# Design review: a helical minibinder against a Rhizoctonia solani lectin domain

The target, a ricin B lectin domain-containing protein from Rhizoctonia solani: MPSSQGRILHSTNIIDISSLLELNMPIIPGKYRIKNAMAWTTFDEATDGTHIIHGWQQTNQPNQHWLVKRVGDAYQLKNLASGLYACVDGAYNSSKLHGSNKPCTWCLMQEPDGSVYITFTGTNFVVDLDMGNVANGTTIHLWEKSGATQQRWYFEQLY

The starting design, a 69-residue minibinder: VEYTKAAREFLRDLARLYRSREAQRVAISDDPRFQGSQGGLALQQKAQQALIKDYLRQVRELKEKLRSQ

Predicted structure:
């Protein structure tokens, strides 16, 4: 078998190896707090019975903790307070995230800096914090991927 | 498959940097100074951005070191 780590017999072209390792770091299934890269507020499921998912300051309560589960090459995000899955009703701009008994699947695409695009599987729509606003209750919705900072999220593993 | 000594050292050092970055990110998130207010969030944003910038610089330096070997 040729090298699974590149062509070791020749030059040590570390750029190719390093790029592959950096770009392909998967999100390990487990318990996470999810922080917006612009606002640094959390991916929070409301506890008022609406189950709306919105931006909220860190409270360290279970409604801000998500079980990240792998399903094939994609993921499900299960809220540890409600047991509901992060989902949307459809793939369009401004489609709002909410908890659901019927799970959605998400592609978690990690960037070199460790931030993640949470992509609705099979689409070009990503999870977006509206205008990157820090205010509690700020809408989290789908939006067409633009590369804006409010569309990237850090997955902070909890124990 | 066989790695050179330099490649193995690079991968070990990269893993160490990655783990350090992750531990520091969580430590910043859990520091009370960076929570509970708009001022605290702004300080957290600044600290987290500095951590990311430093991590990327250190990875770049590891790559340069490996190329020189």
């Amino acid at each position: 078998m040729p090298s699974s780590q590149g062509r070791i017999l020749h030059s040590t072209n570390i750029i190719d190896i390093s790029s592959l390792l950096e770009l392909n770091m998967p999100i390990i299934p487990g318990k996470y707090r999810i922080k917006n890269a612009m606002a640094w507020t959390t991916f929070d499921e409301a506890t008022d019975g609406t189950h709306i998912i919105h931006g909220w300051q860190q409270t360290n309560q279970p409604n801000q903790h998500w079980l990240v589960k792998r399903v094939g090459d994609a993921y499900q995000l299960k809220n540890l307070a409600s047991g509901l899955y992060a989902c949307v009703d459809g793939a369009y701009n401004s489609s709002k995230l909410h908890g659901s008994n019927k799970p959605c699947t998400w592609c978690l695409m990690q960037e070199p800096d460790g931030s993640v695009y949470i992509t609705f599987t099979g689409t070009n729509f990503v999870v977006d914090l509206d205008m990157g606003n820090v205010a509690n209750g700020t809408t989290i919705h789908l939006w067409e991927k633009s590369g804006a900072t409010q569309q990237r999220w850090y997955f902070e593993q909890l124990y | 498959v066989e790695y050179t000594k330099a490649a193995r050292e690079f991968l070990r050092d990269l893993a160490r940097l990655y783990r350090s970055r992750e531990a520091q990110r969580v430590a910043i998130s859990d520091d009370p100074r960076f929570q509970g207010s708009q001022g605290g969030l702004a300080l957290q944003q600044k600290a987290q951005q500095a951590l990311i910038k430093d991590y990327l610089r250190q990875v770049r330096e590891l790559k340069e070191k490996l190329r020189s070997q």

The site combines an aromatic patch, Trp40 and Tyr154, with a polar cluster of Arg33, Lys35, Gln58 and Glu156. The binder's second helix meets the aromatics through Gln45, Gln48 and Ile52, while its first helix engages the cluster through Arg25, Ser29 and Asp30. Binder Leu11 and Tyr18 extend the interface to target Leu21 and Met25.

All structures and binding changes here are computed predictions, not measurements. Each candidate is made from and compared with the parent, the best design so far.

## V1H + F10L + G36S + V59Y

This candidate comes out far behind in the prediction. In the parent, binder Val1 and Gly36 only graze target Ile8 and Gln57, and binder Phe10 and Val59 have no stable partner. The candidate cannot be placed reliably, and such sparse contacts do not explain why.

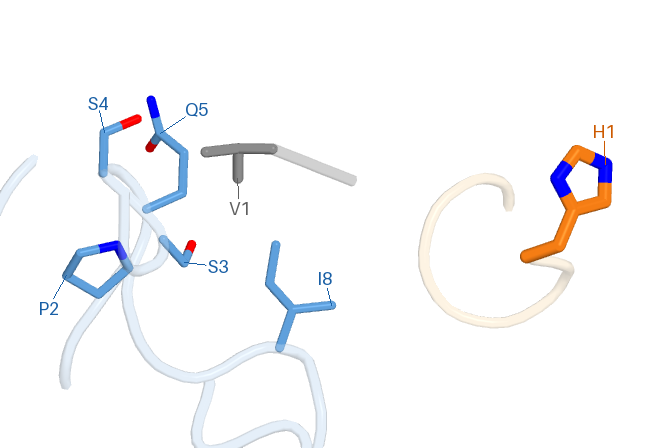
V1H overlaid on the parent's pose, with the old side chain gray, the new one orange and target residues, including Gln5 and Ile8, blue. Each close-up shows one of several predicted models, with close polar atoms joined by dashes; the text goes by what most predictions agree on, which may be fewer bonds.

## V1A + Y3E + V26K + L41D

These edits are predicted to impair binding severely, leaving no dependable pose. Charges replace binder Tyr3, which rests on target Ile8, binder Val26, near target Arg33, and binder Leu41, at the edge of target Trp40 and Val134. Acids may suit those nonpolar neighbors poorly, and the lysine may repel the arginine.

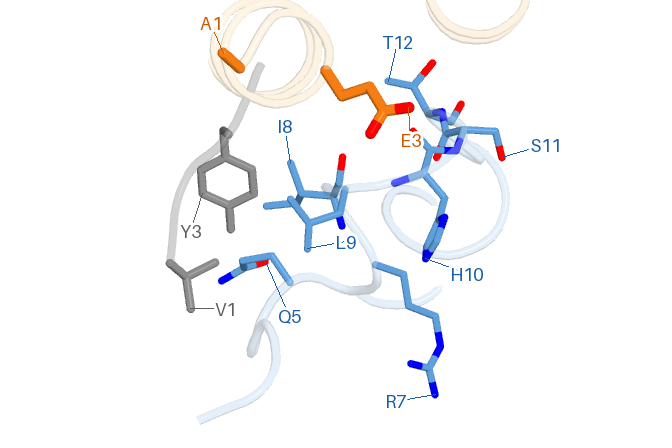
Y3E + V1A overlaid on the parent's pose, near target Arg7, Ile8 and Leu9.

## E2L + L11F + V26A + Q35K

The set is predicted to be very harmful, and its placement is uncertain. Of the replaced residues, only binder Leu11 has a firm contact, with target Leu21. A phenyl ring may fit badly there, although the other edits could contribute.

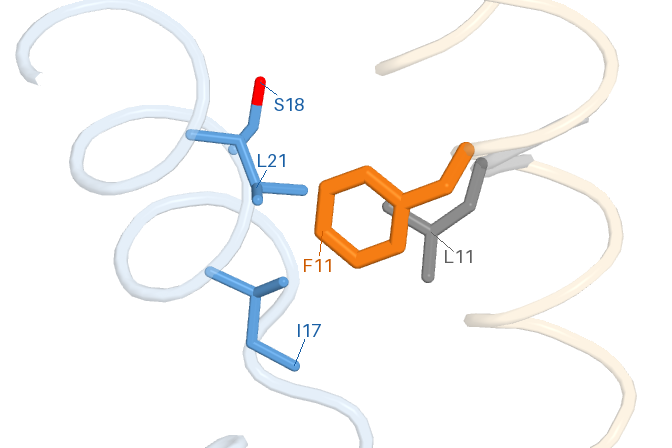
L11F overlaid on the parent's pose, beside target Ile17, Ser18 and Leu21.

## L11I + Y18F + V26I + Q45R

This candidate comes out ahead in the prediction and becomes the parent, carrying all four edits forward. Where binder Gln45 lay against target Trp40, Arg45 also reaches target Ala39 and Val134. On the first helix, binder Ile26 settles against target Glu156, which valine only brushed. Binder Ile11 meets target Leu20 instead of Leu21, and binder Phe18 keeps the contact with target Met25. Fuller packing by the longer side chains at 26 and 45 is a plausible cause, though no edit is isolated.

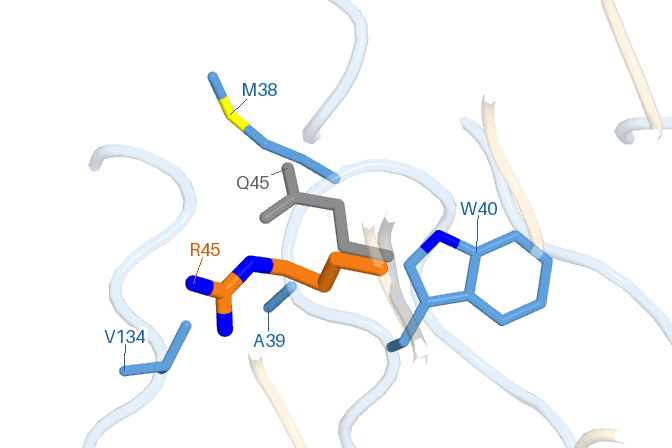
Q45R with target Met38, Ala39, Trp40 and Val134.

## F10E + R21K + D30S + R45K

Predicted binding is greatly impaired, with no trustworthy pose. Binder Phe10 lies on target Ile17 and Leu20 in the parent, an unlikely home for glutamate. Serine cannot reproduce the salt bridge from binder Asp30 to target Arg33. The lysines keep their charge but may miss the hydrogen bond from binder Arg21 to the target Asp113 backbone and the broad packing of binder Arg45.

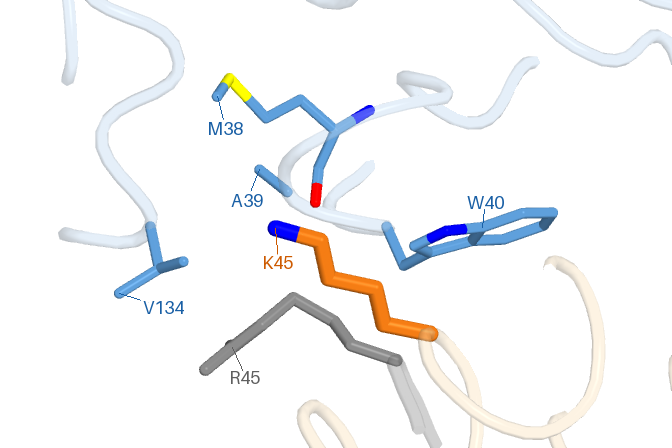
R45K overlaid on the parent's pose, against target Ala39, Trp40 and Val134.

## F18M + R21I + R25Y + L41V

The prediction puts this candidate far behind, without a clear placement. The parent's Arg25 lies across target Trp40 and Tyr154 and pairs with target Glu156, a salt bridge tyrosine cannot form. Binder Ile21 likewise lacks arginine's hydrogen-bond donors, so lost polar contacts may contribute.

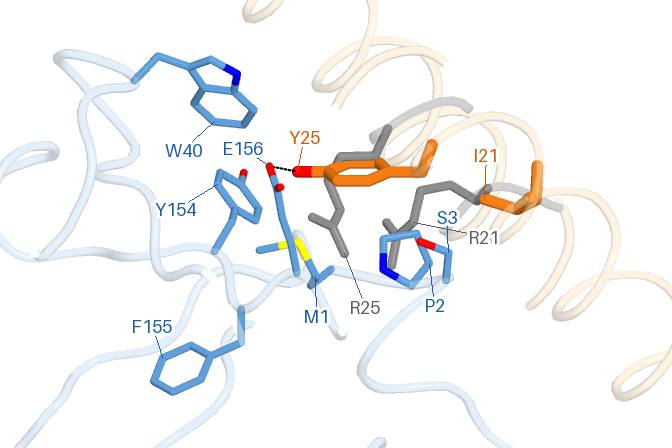
R25Y + R21I with target Trp40, Tyr154 and Glu156.

## F10Q + R25A + I52F + Y55E

Together these edits are predicted to be very harmful, and no reliable complex emerges. Alanine strips away the binder side chain that pairs with target Glu156. Binder Tyr55 rests on target Asp113 in the parent, so glutamate there could bring like charges together. The packing of binder Phe10 and Ile52 is also at risk.

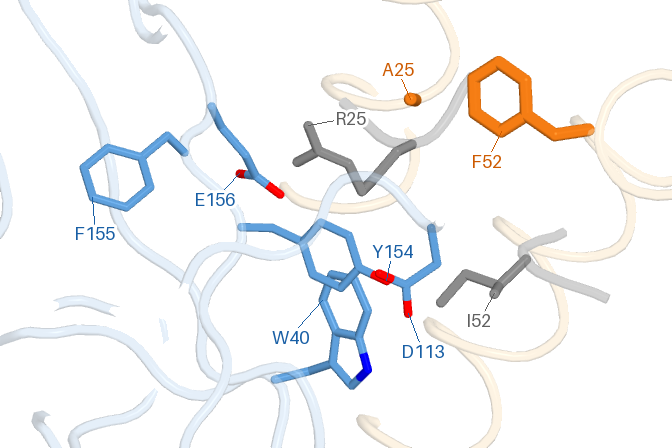
R25A + I52F overlaid on the parent's pose, near target Trp40, Tyr154 and Glu156.

## R25M + L41V + L56F + Q69M

This combination falls far behind in the prediction. Binder Met25 still touches target Glu156 but loses the salt bridge, and binder Val41 only skims target Trp40. Binder Phe56 meets target Met25, Gln110 and Gly114, where leucine met Asp113. The binder shifts, gaining hydrogen bonds elsewhere but breaking the pairing of its Asp30 with target Arg33. The new contacts apparently do not repay those lost.

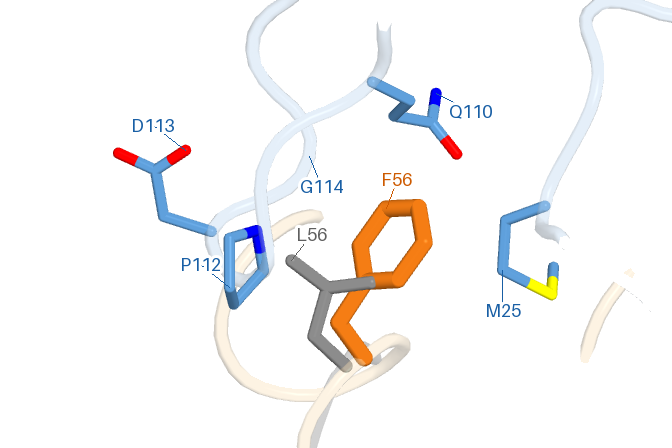
L56F with target Met25, Gln110 and Gly114, the parent overlaid on the candidate's pose.

## I26V + G36Q + Q38Y + L41P

These changes are predicted to impair binding heavily. The pose moves, no edited residue holds a stable contact, and binder Gln44 loses its hydrogen bond to target Lys35. Proline gives up the packing of binder Leu41 on target Trp40 and Val134, and may also distort the second helix.

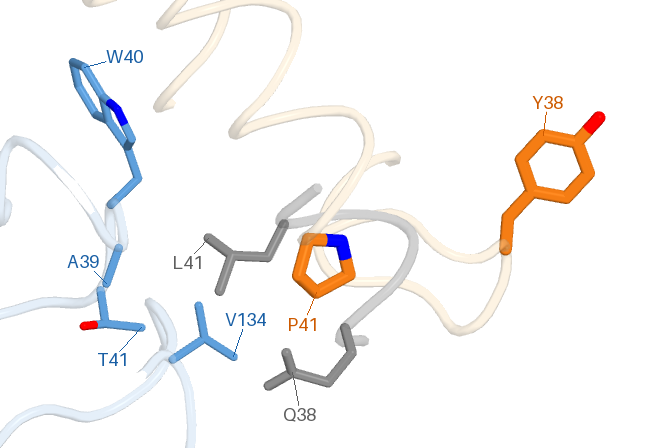
L41P + Q38Y with target Ala39, Trp40, Thr41 and Val134.

## F18V + I26A + L41E + V59S

The candidate trails far behind in the prediction and has no settled pose. It shrinks binder Phe18 and Ile26, which cover target Met25 and Glu156, and puts a charge where binder Leu41 meets target Trp40 and Val134. Lost packing is a reasonable reading.

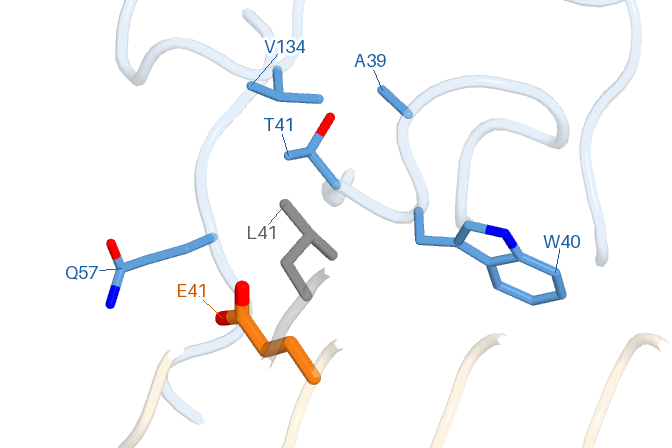
L41E with target Trp40, Gln57 and Val134.

## Y3L + L14H + R21Y + Y55F

These edits are predicted to improve binding, and all four pass into the new parent. Binder Leu14 lay on target Leu21, whereas His14 sits against target Leu23 and Pro26 and hydrogen-bonds to the target Asn24 backbone. A polar ring suits a loop offering both nonpolar side chains and free backbone groups. Binder Tyr21 and Phe55 gather on target Met25, where their predecessors contacted target Asp113, and binder Leu3 only grazes target Ile15.

The pose shifts, taking binder Arg25 off target Trp40 and Tyr154 while preserving its salt bridge. Better coverage of the target loop may explain the gain, but the credit belongs to the set.

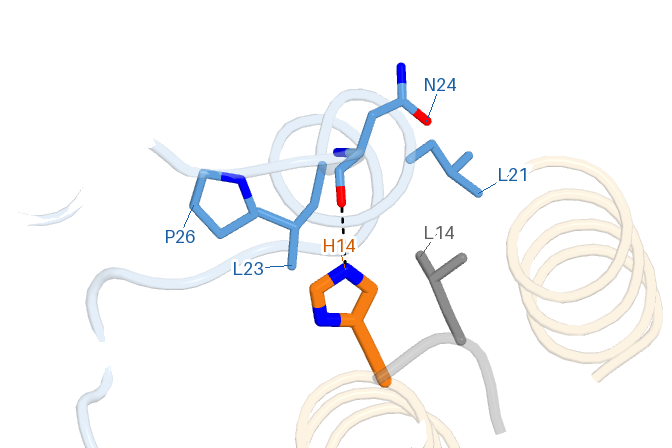
L14H with target Leu21, Leu23, Asn24 and Pro26.

## F10Y + I26M + S29I + R45Y

Binding is predicted to suffer badly, and the placement is unreliable. Binder Ser29 hydrogen-bonds to target Lys35 and Glu156 in the parent. Isoleucine has no hydroxyl and adds bulk at this polar spot, making it a suspect alongside the replacement of binder Arg45 on target Trp40.

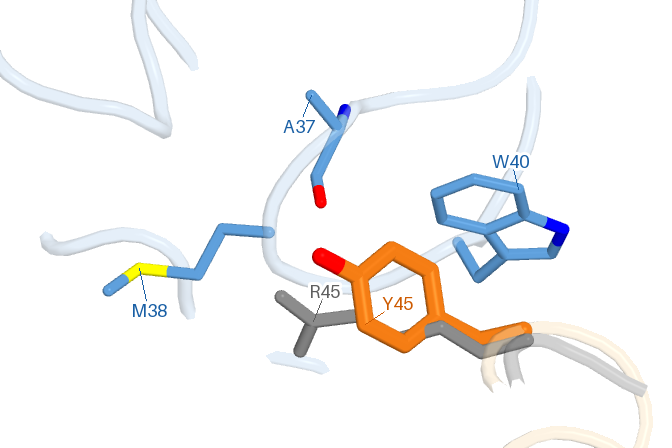
R45Y overlaid on the parent's pose, near target Ala37, Met38 and Trp40.

## F18L + I26F + Q48N + K63A

This set comes out far behind in the prediction, with no convincing pose. The parent's Lys63 hydrogen-bonds to target Asn24 and the backbone of target Leu21 and Leu23, at a helix end where positive charge is generally welcome. Alanine cannot do this, and asparagine may be too short to keep the hydrogen bond from binder Gln48 to target Trp40.

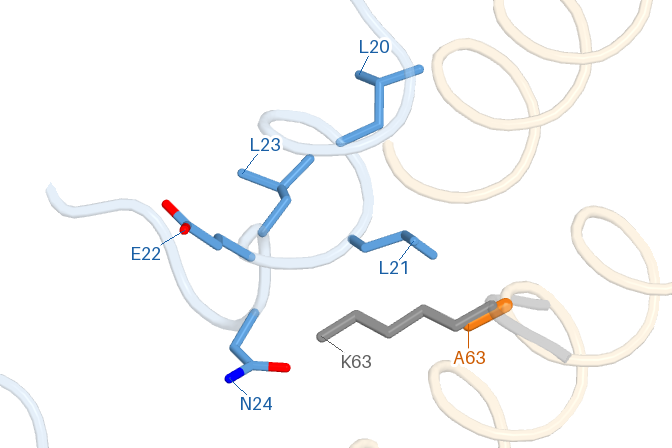
K63A overlaid on the parent's pose, beside target Leu21, Leu23 and Asn24.

## H14Q + I26Y + R45Y + Q48K

The edits are predicted to be highly harmful, leaving the complex unresolved. Glutamine can hydrogen-bond but lacks the ring that binder His14 sets against target Leu23 and Pro26. Binder Arg45 and Gln48, both partners of target Trp40, change as well, so either patch could be responsible.

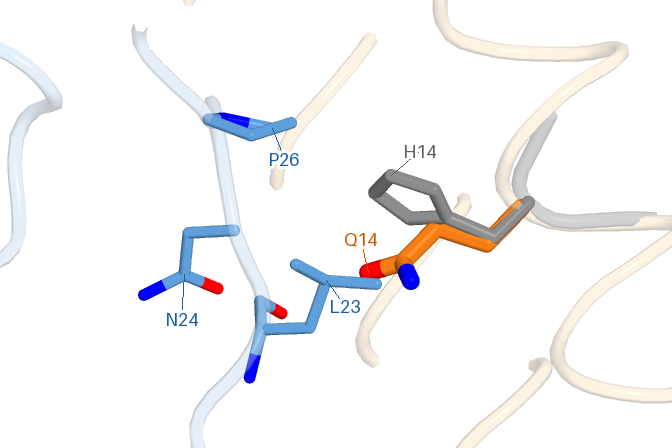
H14Q overlaid on the parent's pose, with target Leu23, Asn24 and Pro26.

## H14Y + D31E + L43A + F55Y

This combination is predicted to be harmless, about level with the parent, and is not carried forward. In a shifted pose, binder Tyr14 rests on target Leu23 and Met25 and hydrogen-bonds to the Leu23 backbone, suggesting that another polar ring can serve here. Binder Tyr55 returns to target Asp113. Binder positions 31 and 43 have no lasting contact before or after.

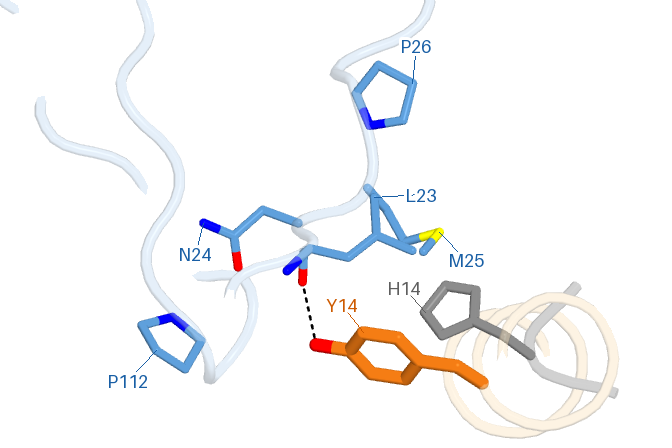
H14Y with target Leu23, Asn24, Met25 and Pro26.

## F18N + R45H + Q49K + L56F

The prediction leaves this candidate far behind and poorly placed. Asparagine removes the ring of binder Phe18 from target Met25 and Pro26, while phenylalanine adds bulk where binder Leu56 fits among target Asn24, Met25 and Asp113. The other edits alter partners of target Trp40, so the cause may be shared.

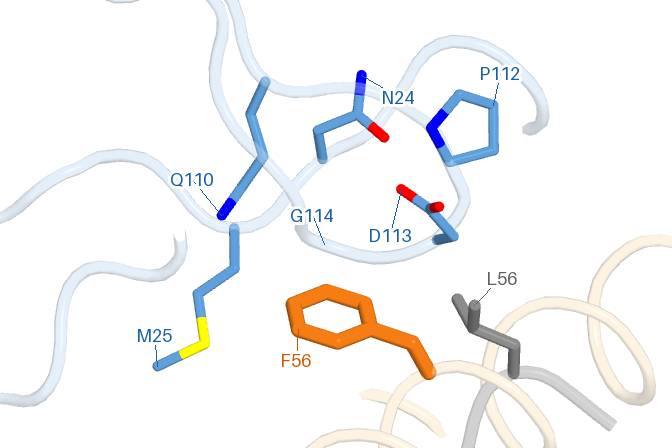
L56F with target Asn24, Met25 and Asp113.

## H14N + D30Q + K63N + R67M

These edits are predicted to impair binding sharply, and no pose is dependable. Neutralizing binder Asp30 forfeits its salt bridge with target Arg33. The short asparagines may also fail to reach the target backbone that binder His14 and Lys63 hold.

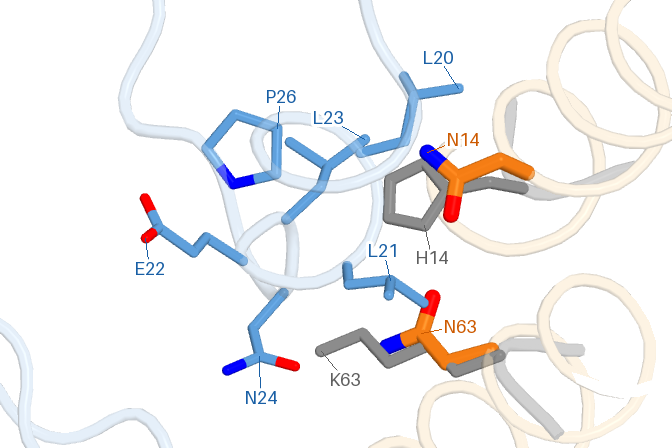
K63N + H14N overlaid on the parent's pose, near target Leu21, Leu23, Asn24 and Pro26.

## I11N + S29I + L41Y + Q48R

This candidate lands far behind in the prediction, with its position in doubt. Binder Ile11, which lies on target His10 and Leu20, turns polar, while binder Ser29 in the polar cluster turns nonpolar. Larger side chains at binder positions 41 and 48 may also crowd target Trp40.

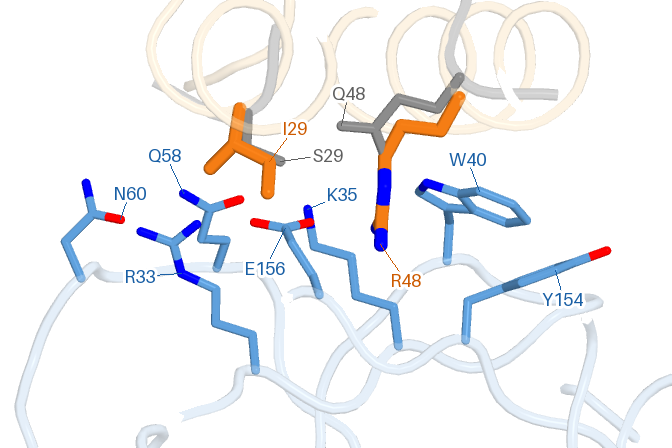
S29I + Q48R overlaid on the parent's pose, with target Lys35, Trp40, Gln58 and Glu156.

## A7D + I11R + R25K + K63Q

The set is predicted to be very harmful and yields no credible pose. Charges at binder positions 7 and 11 would face nonpolar target Leu20. Lysine may not match the geometry of binder Arg25 at target Glu156, and glutamine removes the charge of binder Lys63.

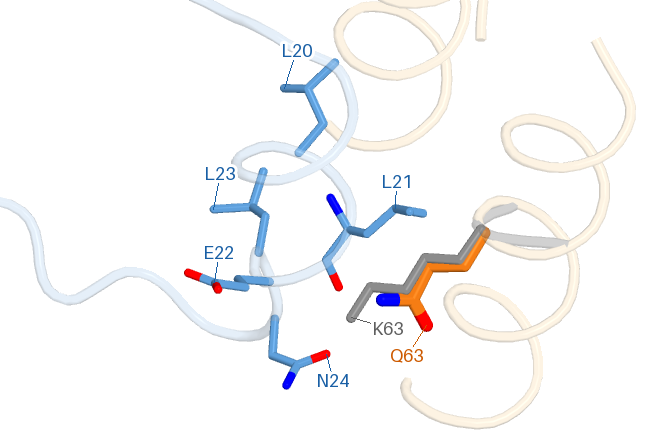
K63Q overlaid on the parent's pose, beside target Leu21, Leu23 and Asn24.

## The final design and what the target wants

The best design carries L11I + Y18F + V26I + Q45R and Y3L + L14H + R21Y + Y55F. It comes out far ahead of the start in the prediction, with a confidently modelled interface.

Its sequence: VELTKAAREFIRDHARLFRSYEAQRIAISDDPRFQGSQGGLALQRKAQQALIKDFLRQVRELKEKLRSQ

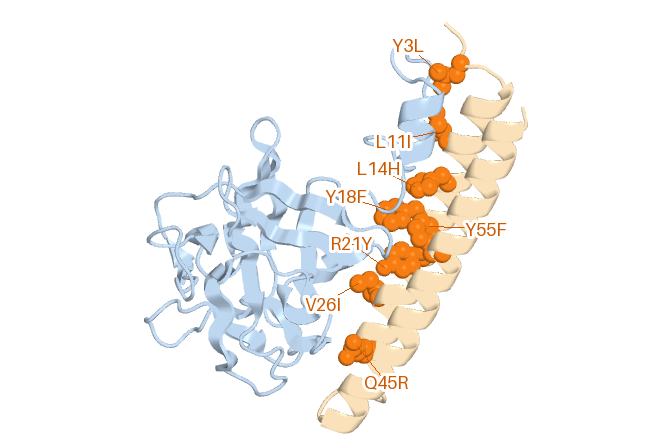
The final complex, with the target pale blue, the binder pale orange and side chains that differ from the start as orange spheres.

The predictions favor surrounding target Trp40 with the binder's second helix: leucine at 41, isoleucine at 52, and long polar side chains at Gln44, Arg45, Gln48 and Gln49. At the polar cluster they favor matched partners, with binder Arg25 facing target Glu156, binder Asp30 facing target Arg33, and the small hydroxyl of binder Ser29 bonding to target Lys35 and Glu156. Binder Ile26 adds packing alongside.

Around target Met25 and Pro26, the predictions favor aromatics at binder positions 18, 21 and 55, plus a hydrogen-bonding ring, histidine or tyrosine, at 14. The target helix bearing Leu20 and Leu21 takes nonpolar binder Phe10, Ile11 and Leu66, with binder Lys63 at its end.

They disfavor removing the salt bridges, placing new charges on nonpolar patches, shrinking binder Phe18 or Lys63, enlarging binder Ser29 or Leu56, and replacing binder Leu41. Because every edit is tested in a group, these preferences are inferences from recurring patterns and modelled contacts.